Recognition of a clostridial calycin by a nanobody

The target, a calycin from Clostridia or possibly one domain of it: MEVKINIQTIQYNEYGERNVIKVKATGTLYEKKDNTYVLYKEKEDGKETTTSIKIESNKVTIKRFGEINSTMIFKTNQTINSNYATPQGMFVVETKTTKLNIENKEDIIIDIDYDIQIMDMFRGRNIIKINIYNYSV

The starting binder, a nanobody: QVQLVESGGGLVQPGGSLRLSCAASGFTFSEHLMNWYRQVPGQGLEWVTSISPEGNAKYADSVKGRFTVSRDNPKSTVSLQMNSLKPEDTGVYYCMALLTYAFVEMHWGQGTQVTVSS

Structure prediction before any mutation:
């Protein structure tokens, strides 16, 4: 099923600097064994990145495939350590999800509040709202 | 497409200075953390410094007081002033842009060689 995806991220770094990032995309929604999957593609200069959002009852997994492969896992009150591999080296990404709300009805609304730390380089807090919808005209 | 291009590397004597520059394009430069990393011979990749969108900087202990990172958001450039250079500072210096939304993206330049030798 074709869907529209709107993602807003409010980011705070360790200095209290605030940034707002908005993403809009069109993708495909499908269901498999009580899980909802949303897939969308982005193309730039002939290169393609695919983003997969897996929505479970109390967990969201976001994977990216393409030039850079990454996995982010969000589950309330869990600290997840993951590795981000680059040709230059491997980086440890630590996330702690403090709030996860999932409304999976006609529209899908996901609210994620989490802390992130990447080695000693970056610490911050992200507040993400994902809206996934299909408005028939 | 995100592109980062480093320049300003070279050969310098111990105690000398160099200024590295990184030109960025293909993203909203003013919104993102910019970083310098170095690959030292016989060692892994080493974090050197980071600078926030508003200019807040952090430095590795090995370079504090000798290196100064700066950014010019209107020109989409980040610079590294390296003073009192030591042979241990020899390596390939990489500029890196960190994008942290719902996912992590690290975008790297090709690197510029810095050699500190008599």
């Amino acid at each position: 099923m074709e869907v529209k995806i709107n993602i807003q991220t409010i980011q705070y770094n360790e200095y209290g600097e605030r940034n707002v990032i908005k993403v809009k995309a069109t993708g495909t929604l499908y269901e498999k064994k009580d899980n909802t999957y949303v897939l969308y593609k982005e193309k730039e200069d002939g290169k393609e990145t695919t983003t997969s959002i897996k929505i479970e009852s109390n967990k969201v997994t976001i994977k990216r495939f393409g030039e850079i492969n990454s996995t982010m896992i969000f589950k309330t009150n869990q600290t997840i350590n993951s590795n981000y591999a680059t040709p230059q080296g491997m980086f440890v990404v630590e996330t702690k999800t403090t709030k996860l709300n999932i409304e999976n009805k006609e529209d899908i609304i996901i609210d994620i509040d989490y802390d992130i730390q990447i080695m000693d380089m970056f610490r911050g807090r992200n507040i993400i709202k994902i809206n996934i919808y299909n408005y028939s005209v | 497409q995100v592109q980062l291009v480093e320049s300003g590397g070279g050969l310098v004597q111990p105690g000398g200075s160099l200024r590295l520059s990184c030109a960025a394009s293909g993203f909203t430069f003013s919104e993102h953390l910019m970083n310098w990393y170095r690959q030292v011979p016989g060692q892994g990749l080493e974090w050197v410094t980071s600078i926030s969108p508003e200019g807040n900087a952090k430095y590795a202990d090995s370079v504090k007081g000798r290196f100064t990172v700066s950014r010019d958001n209107p020109k989409s450039t980040v610079s590294l002033q390296m003073n009192s250079l030591k042979p241990e500072d020899t390596g390939v210096y990489y500029c890196m842009a960190l994008l942290t939304y719902a996912f992590v993206e690290m975008h790297w330049g090709q690197g510029t060689q810095v050699t500190v030798s008599s």

Every structure and binding effect described here came from prediction, and none from measurement. Numbering ran sequentially along each chain.

The site lay mainly on the target's strands. Binder CDR3 and neighboring framework residues covered a largely hydrophobic surface made of target Y84, F91, V93, I118, M121 and F122. Binder CDR2 met a more polar stretch, comprising target E14, Y15 and E17.

1. The binder edits E to Y at position 54 and K to I at position 58 were evaluated together, and the prediction was strongly unfavorable. Binder K58 had formed a salt bridge with target E14 and a hydrogen bond to the backbone of target D120, neither possible for an isoleucine side chain. Binder E54 had rested against target E17. The variant could not be placed reliably, and the starting design remained the running best.

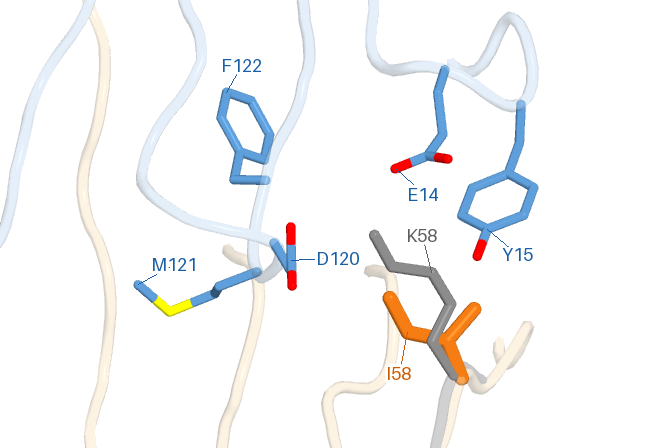
K to I at position 58, overlaid on the earlier pose near target E14 and D120, with the old side chain gray, the new one orange and target residues blue. Here and below, any dashes link polar atoms that lie close in one sampled model; some don't hold up in repeat predictions, and the text doesn't count them.

2. Once S to N at position 52 and N to F at position 56 were in the sequence, predicted affinity was far lower. Both original CDR2 residues had touched target Y15 and hydrogen-bonded to target E17. Larger side chains may have disrupted this compact polar arrangement, though no dependable pose emerged. Both edits were discarded.

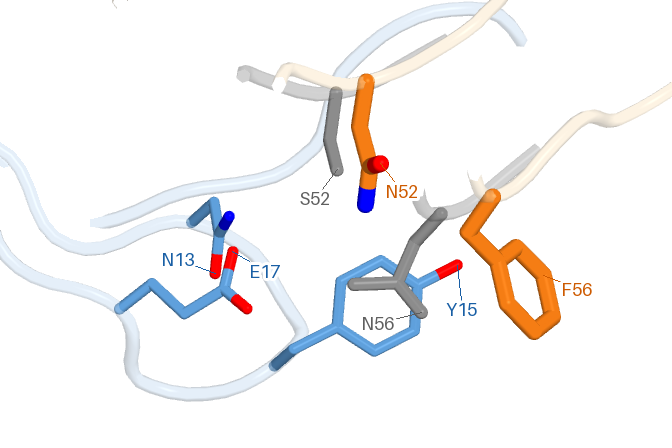
S to N at position 52 and N to F at position 56, with target Y15 and E17.

3. This round tested A to F at position 102 and E to R at position 105. The computed verdict was a gain. Binder A102 had only grazed the target, whereas F102 lay against the hydrophobic target residues I7, I62, I128 and I130. The charge reversal at binder position 105 exchanged a salt bridge with target R64 for one with target E44. Either change could have helped, and both were carried forward.

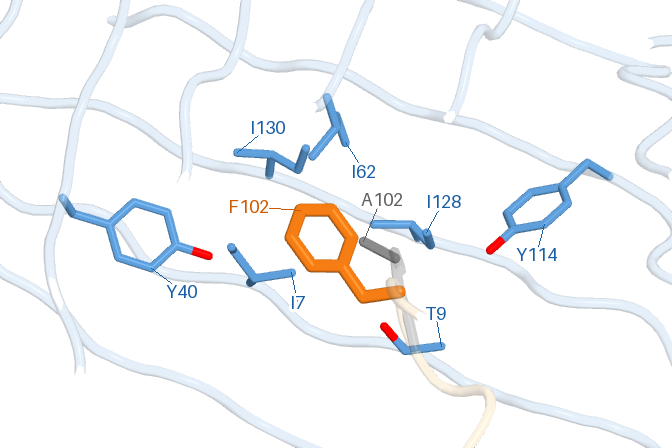
A to F at position 102, with target I7, I62, I128 and I130.

4. Following K to S at position 58 and V to L at position 104, the target was predicted to be bound far worse than by the running best. Serine could not reproduce lysine's salt bridge to target E14. Binder V104 had fitted against target Y84, V93 and I118, where leucine may have been too long. Without a trustworthy pose these explanations remained tentative, and neither edit was kept.

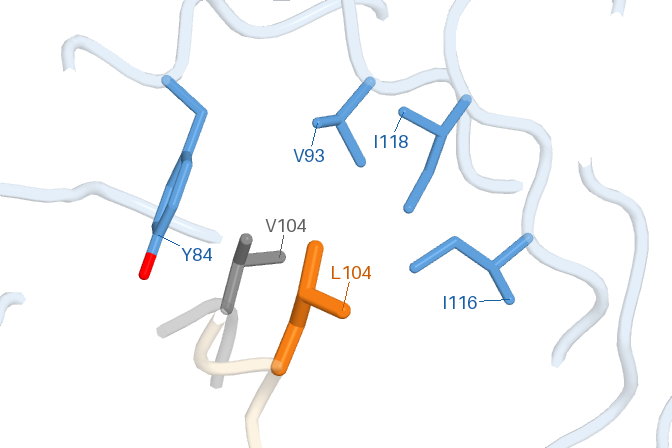
V to L at position 104, with target Y84, V93 and I118.

5. E to R at position 54 and F to A at position 102 were assessed, and the prediction was neutral. Binder R54 kept the backbone hydrogen bond to target E17 while removing a like-charge pairing. Binder A102 gave up the packing against the target's isoleucines. The effects may have cancelled, or both may have been small. The running best stood.

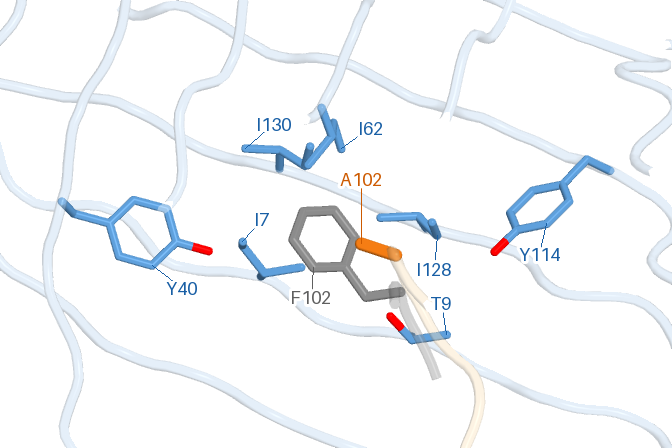
F to A at position 102, with target I7, I62, I128 and I130.

6. With L to D at position 33 and E to G at position 54 in place, predicted affinity was higher. Binder G54 preserved the backbone hydrogen bond to target E17 without setting a second carboxylate beside it, plausibly relieving repulsion. In CDR1, D33 met target F122 as leucine had, and binder S50 gained a hydrogen bond to the backbone of target M121. The pair entered the running best.

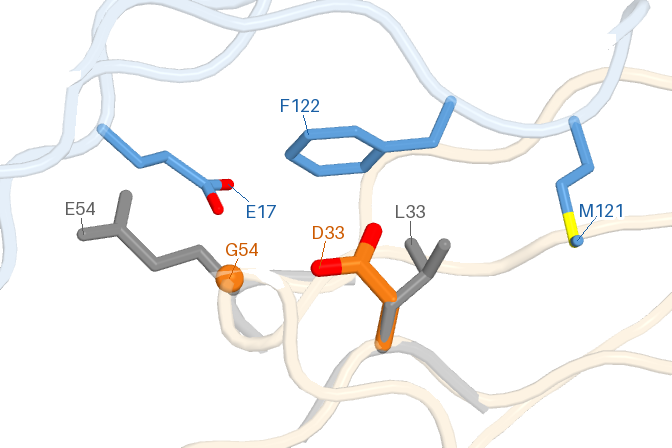
E to G at position 54 and L to D at position 33, with target E17, M121 and F122.

7. Next came D to L at position 33 and N to F at position 35. The computed verdict was a loss. Binder L33 still touched target F122, and binder F35 reached target M121, which asparagine had only brushed. However, binder W47 lost contact with target D120 and M121, and binder S50 lost its hydrogen bond. The new ring may have displaced its neighbors, and the pair was dropped.

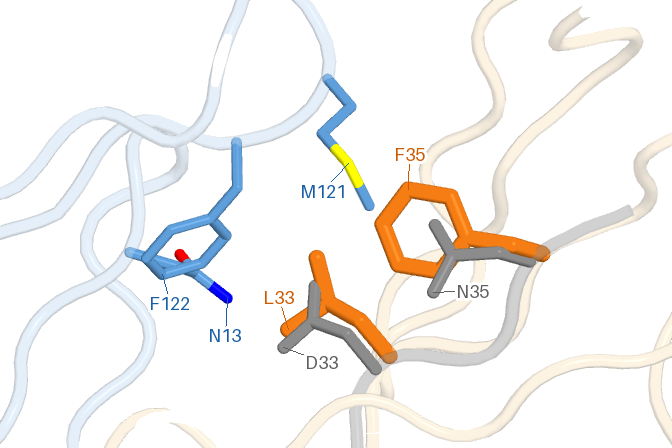
D to L at position 33 and N to F at position 35, with target M121 and F122.

8. After G to N at position 55 and L to I at position 98, modelled binding was weaker than that of the running best. Binder position 55 hardly engaged the target in either form. Binder L98 had spanned target I118, M121 and F122, but isoleucine retained only the first. Branching closer to the backbone probably suited this patch less well. Neither edit was retained.

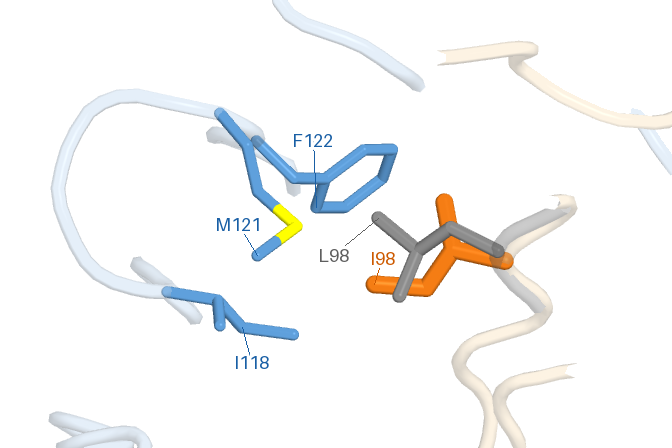
L to I at position 98, with target I118, M121 and F122.

9. D to L at position 33 and K to W at position 58 were evaluated, and the prediction was strongly unfavorable. Binder L33 maintained contact with target F122. Binder W58 leaned on target Y15 and kept a hydrogen bond to the backbone of target M121, but forfeited the links to target E14 and D120. Aromatic packing apparently made a poor substitute for charge pairing, and the variant was set aside.

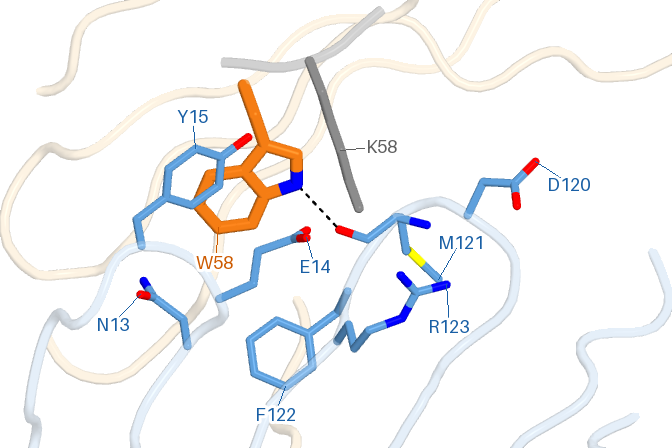
K to W at position 58, with target E14, Y15, D120 and M121.

10. Once F to P at position 102 and F to Y at position 103 were introduced, predicted affinity was essentially unchanged. Binder P102 left the target's isoleucine cluster for target R64. Binder Y103 stayed on target R64 but traded target T51 and I62 for S70. This suggested that the middle of CDR3 tolerated more than one packing arrangement. The running best was retained.

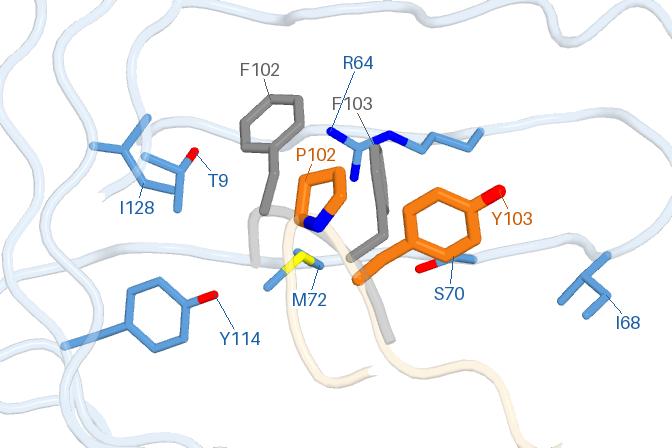
F to P at position 102 and F to Y at position 103, with target R64, S70 and I128.

11. This round paired L to V at position 98 with F to R at position 103. The computed verdict was a loss. Binder V98 scarcely reached the hydrophobic patch that leucine had covered. Binder R103 formed salt bridges with target E42 and E44, but also approached the positive charge of target R64. The new ion pairs seemingly could not offset repulsion and lost packing, and both edits were dropped.

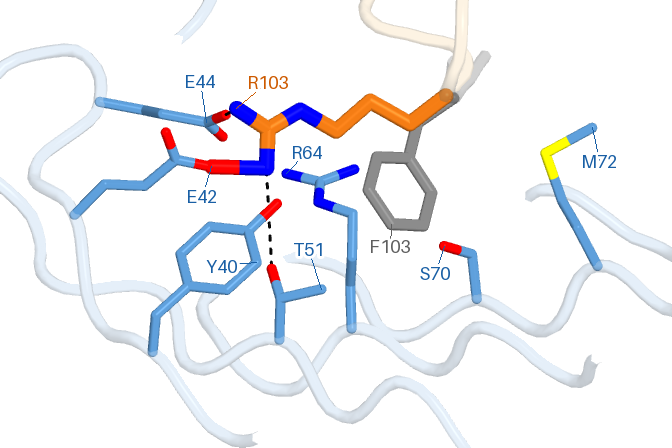
F to R at position 103, with target E42, E44 and R64.

12. Following D to G at position 33 and R to Y at position 105, the target was expected to be bound less well than by the running best. Glycine removed the side chain that had touched target F122. Tyrosine gave up the salt bridge to target E44 and settled against target I68. Either loss could have mattered, and neither edit was kept.

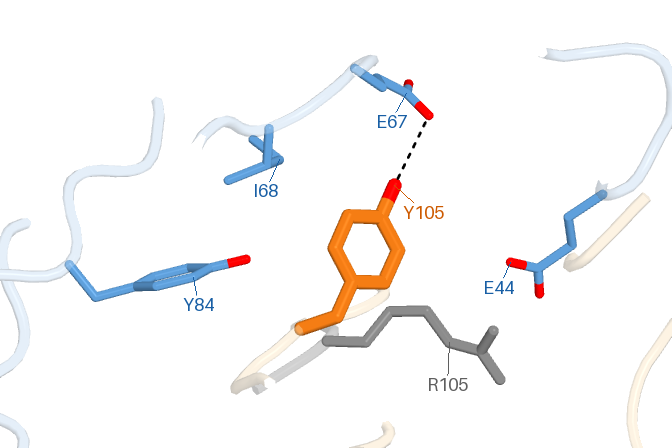
R to Y at position 105, with target E44 and I68.

13. S to V at position 50 and Y to F at position 101 were assessed, and the prediction was strongly unfavorable. Each edit removed a hydroxyl. Binder V50 lost the hydrogen bond to the backbone of target M121, and binder W47 and K58 lost some packing. Binder F101 still met target T9, Q11 and I21, and added N19. These modest changes did not fully explain so large a fall. The pair was discarded.

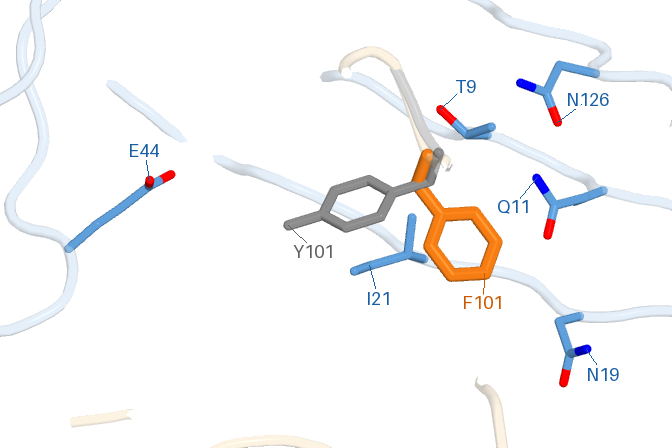
Y to F at position 101, with target T9, Q11, N19 and I21.

14. With S to F at position 50 and H to K at position 107 in the sequence, predicted affinity was about the same. Binder F50 replaced serine's hydrogen bond with packing against target Y15 and F122, while binder K107 gained a salt bridge to target D45. Binder N56 and K58 lost hydrogen bonds to target E17 and D120, respectively. Gains and losses appeared to balance, and the running best stood.

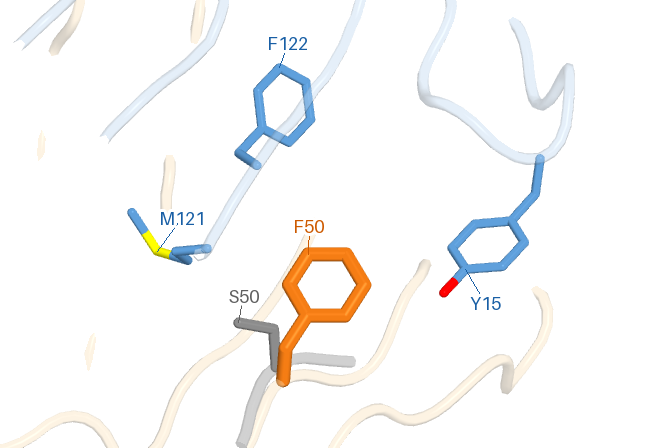
S to F at position 50, with target Y15, M121 and F122.

15. The next edits were S to G at position 50 and V to K at position 104. The computed verdict was a loss. Binder G50 made no lasting contact. Binder K104 lay along target I118 and F122, but lost valine's packing against target Y84 and V93 and its backbone hydrogen bond to that tyrosine. A charge was probably ill suited to this nonpolar surface. Neither edit was carried forward.

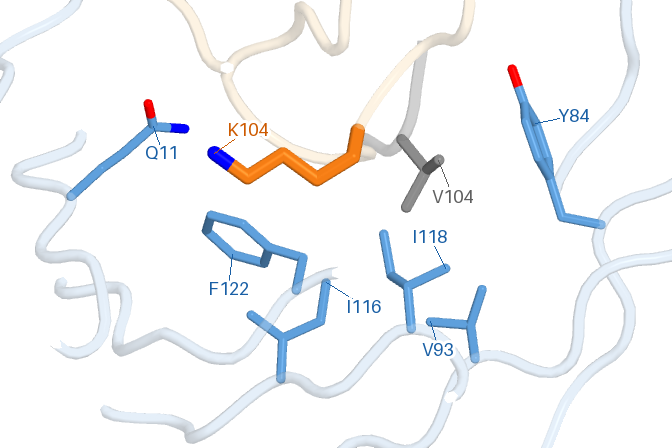
V to K at position 104, with target Y84, V93, I118 and F122.

16. After N to G at position 35 and G to E at position 54, modelled binding fell below that of the running best. Binder G35 lost a marginal contact with target M121. Binder E54 regained packing against target E17 but again brought two negative charges together, consistent with the repulsion inferred in round 6. The variant was set aside.

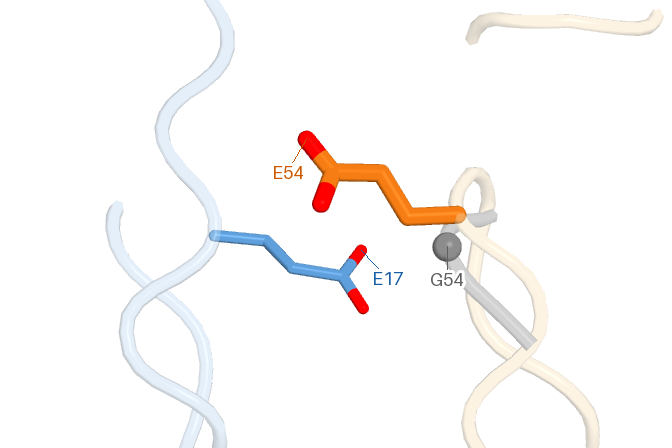
G to E at position 54, with target E17.

17. L to I at position 98 and F to W at position 103 were evaluated, and the prediction was unfavorable. Binder I98 reached target I118 and M121 but again missed F122. Binder W103 kept target I62 and R64 and lost T51, so the larger ring found no new partner. The recurring decline on replacing binder L98 suggested a preference for leucine's shape. Both edits were dropped.

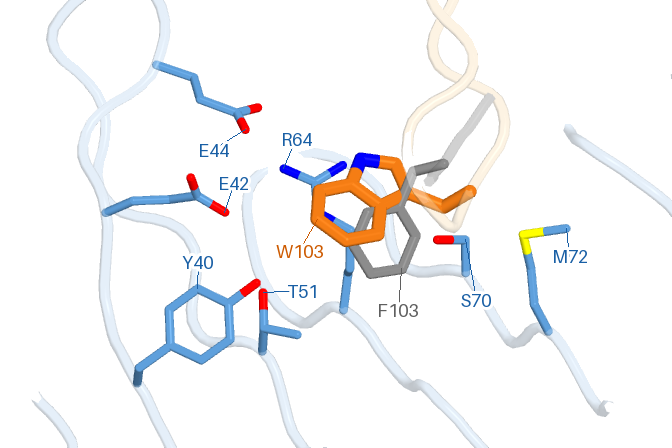
F to W at position 103, with target T51 and R64.

18. Once A to S at position 57 and T to A at position 100 were in the sequence, predicted affinity was higher. Binder position 57 only brushed target Y15, before and after. Binder A100 gave up hydrogen bonds to target Q11 and N126 and packing against target F122. Elsewhere, binder N35 and P53 gained contact with target M121 and E17, respectively. The smaller residue may have let CDR3 settle differently, but the contacts did not clearly explain the gain. Both edits were kept.

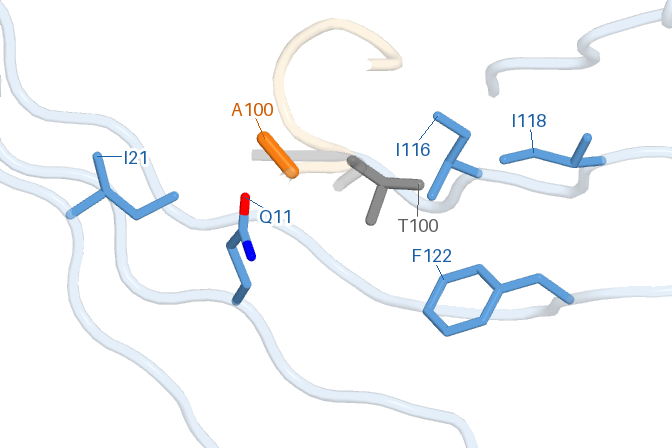
T to A at position 100, with target Q11, I21 and F122.

The best design overall came from round 18: QVQLVESGGGLVQPGGSLRLSCAASGFTFSEHDMNWYRQVPGQGLEWVTSISPGGNSKYADSVKGRFTVSRDNPKSTVSLQMNSLKPEDTGVYYCMALLAYFFVRMHWGQGTQVTVSS

It carried D33, G54, S57, A100, F102 and R105, accumulated in rounds 3, 6 and 18. It was predicted to bind far better than the starting nanobody, and its interface was modelled with confidence.

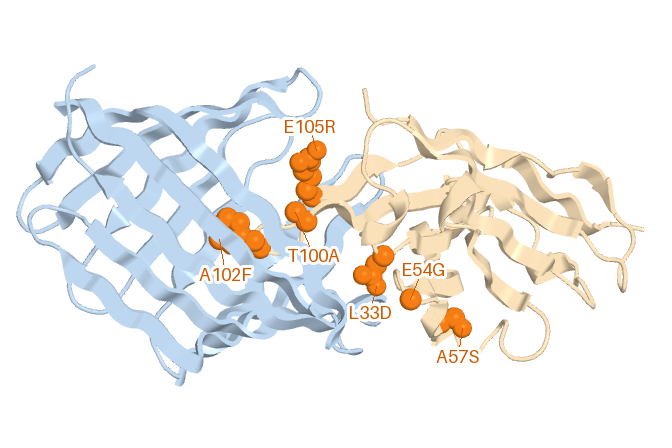
The whole final complex, with the target pale blue, the binder pale orange and side chains that differ from the start as orange spheres.

The predictions favored a hydrophobic center with closely fitted side chains. Binder L98 lay against target I118 and F122, and binder V104 against target Y84, V93 and I118. Binder Y37, W47, M96, M106 and W108 extended this cover over target F91 and M121, although they were never varied. In the final model, binder Y101 hydrogen-bonded to the backbone of target Y12 and N13, and binder F102 met target T9, Y114 and I128.

Around that center, the predictions favored compatible charges and compact polar groups: binder K58 opposite target E14, binder S52, G54 and N56 beside target Y15 and E17, and binder R105 near target E44. Binder position 102 appeared comparatively tolerant.

Because edits always came in pairs, each single-residue preference remained an inference. Within that limit, the predictions argued against replacing binder K58 or L98, enlarging or charging position 104, adding bulk at positions 52 and 56, removing the hydroxyls at positions 50 and 101 together, and putting an acidic residue at position 54, next to target E17.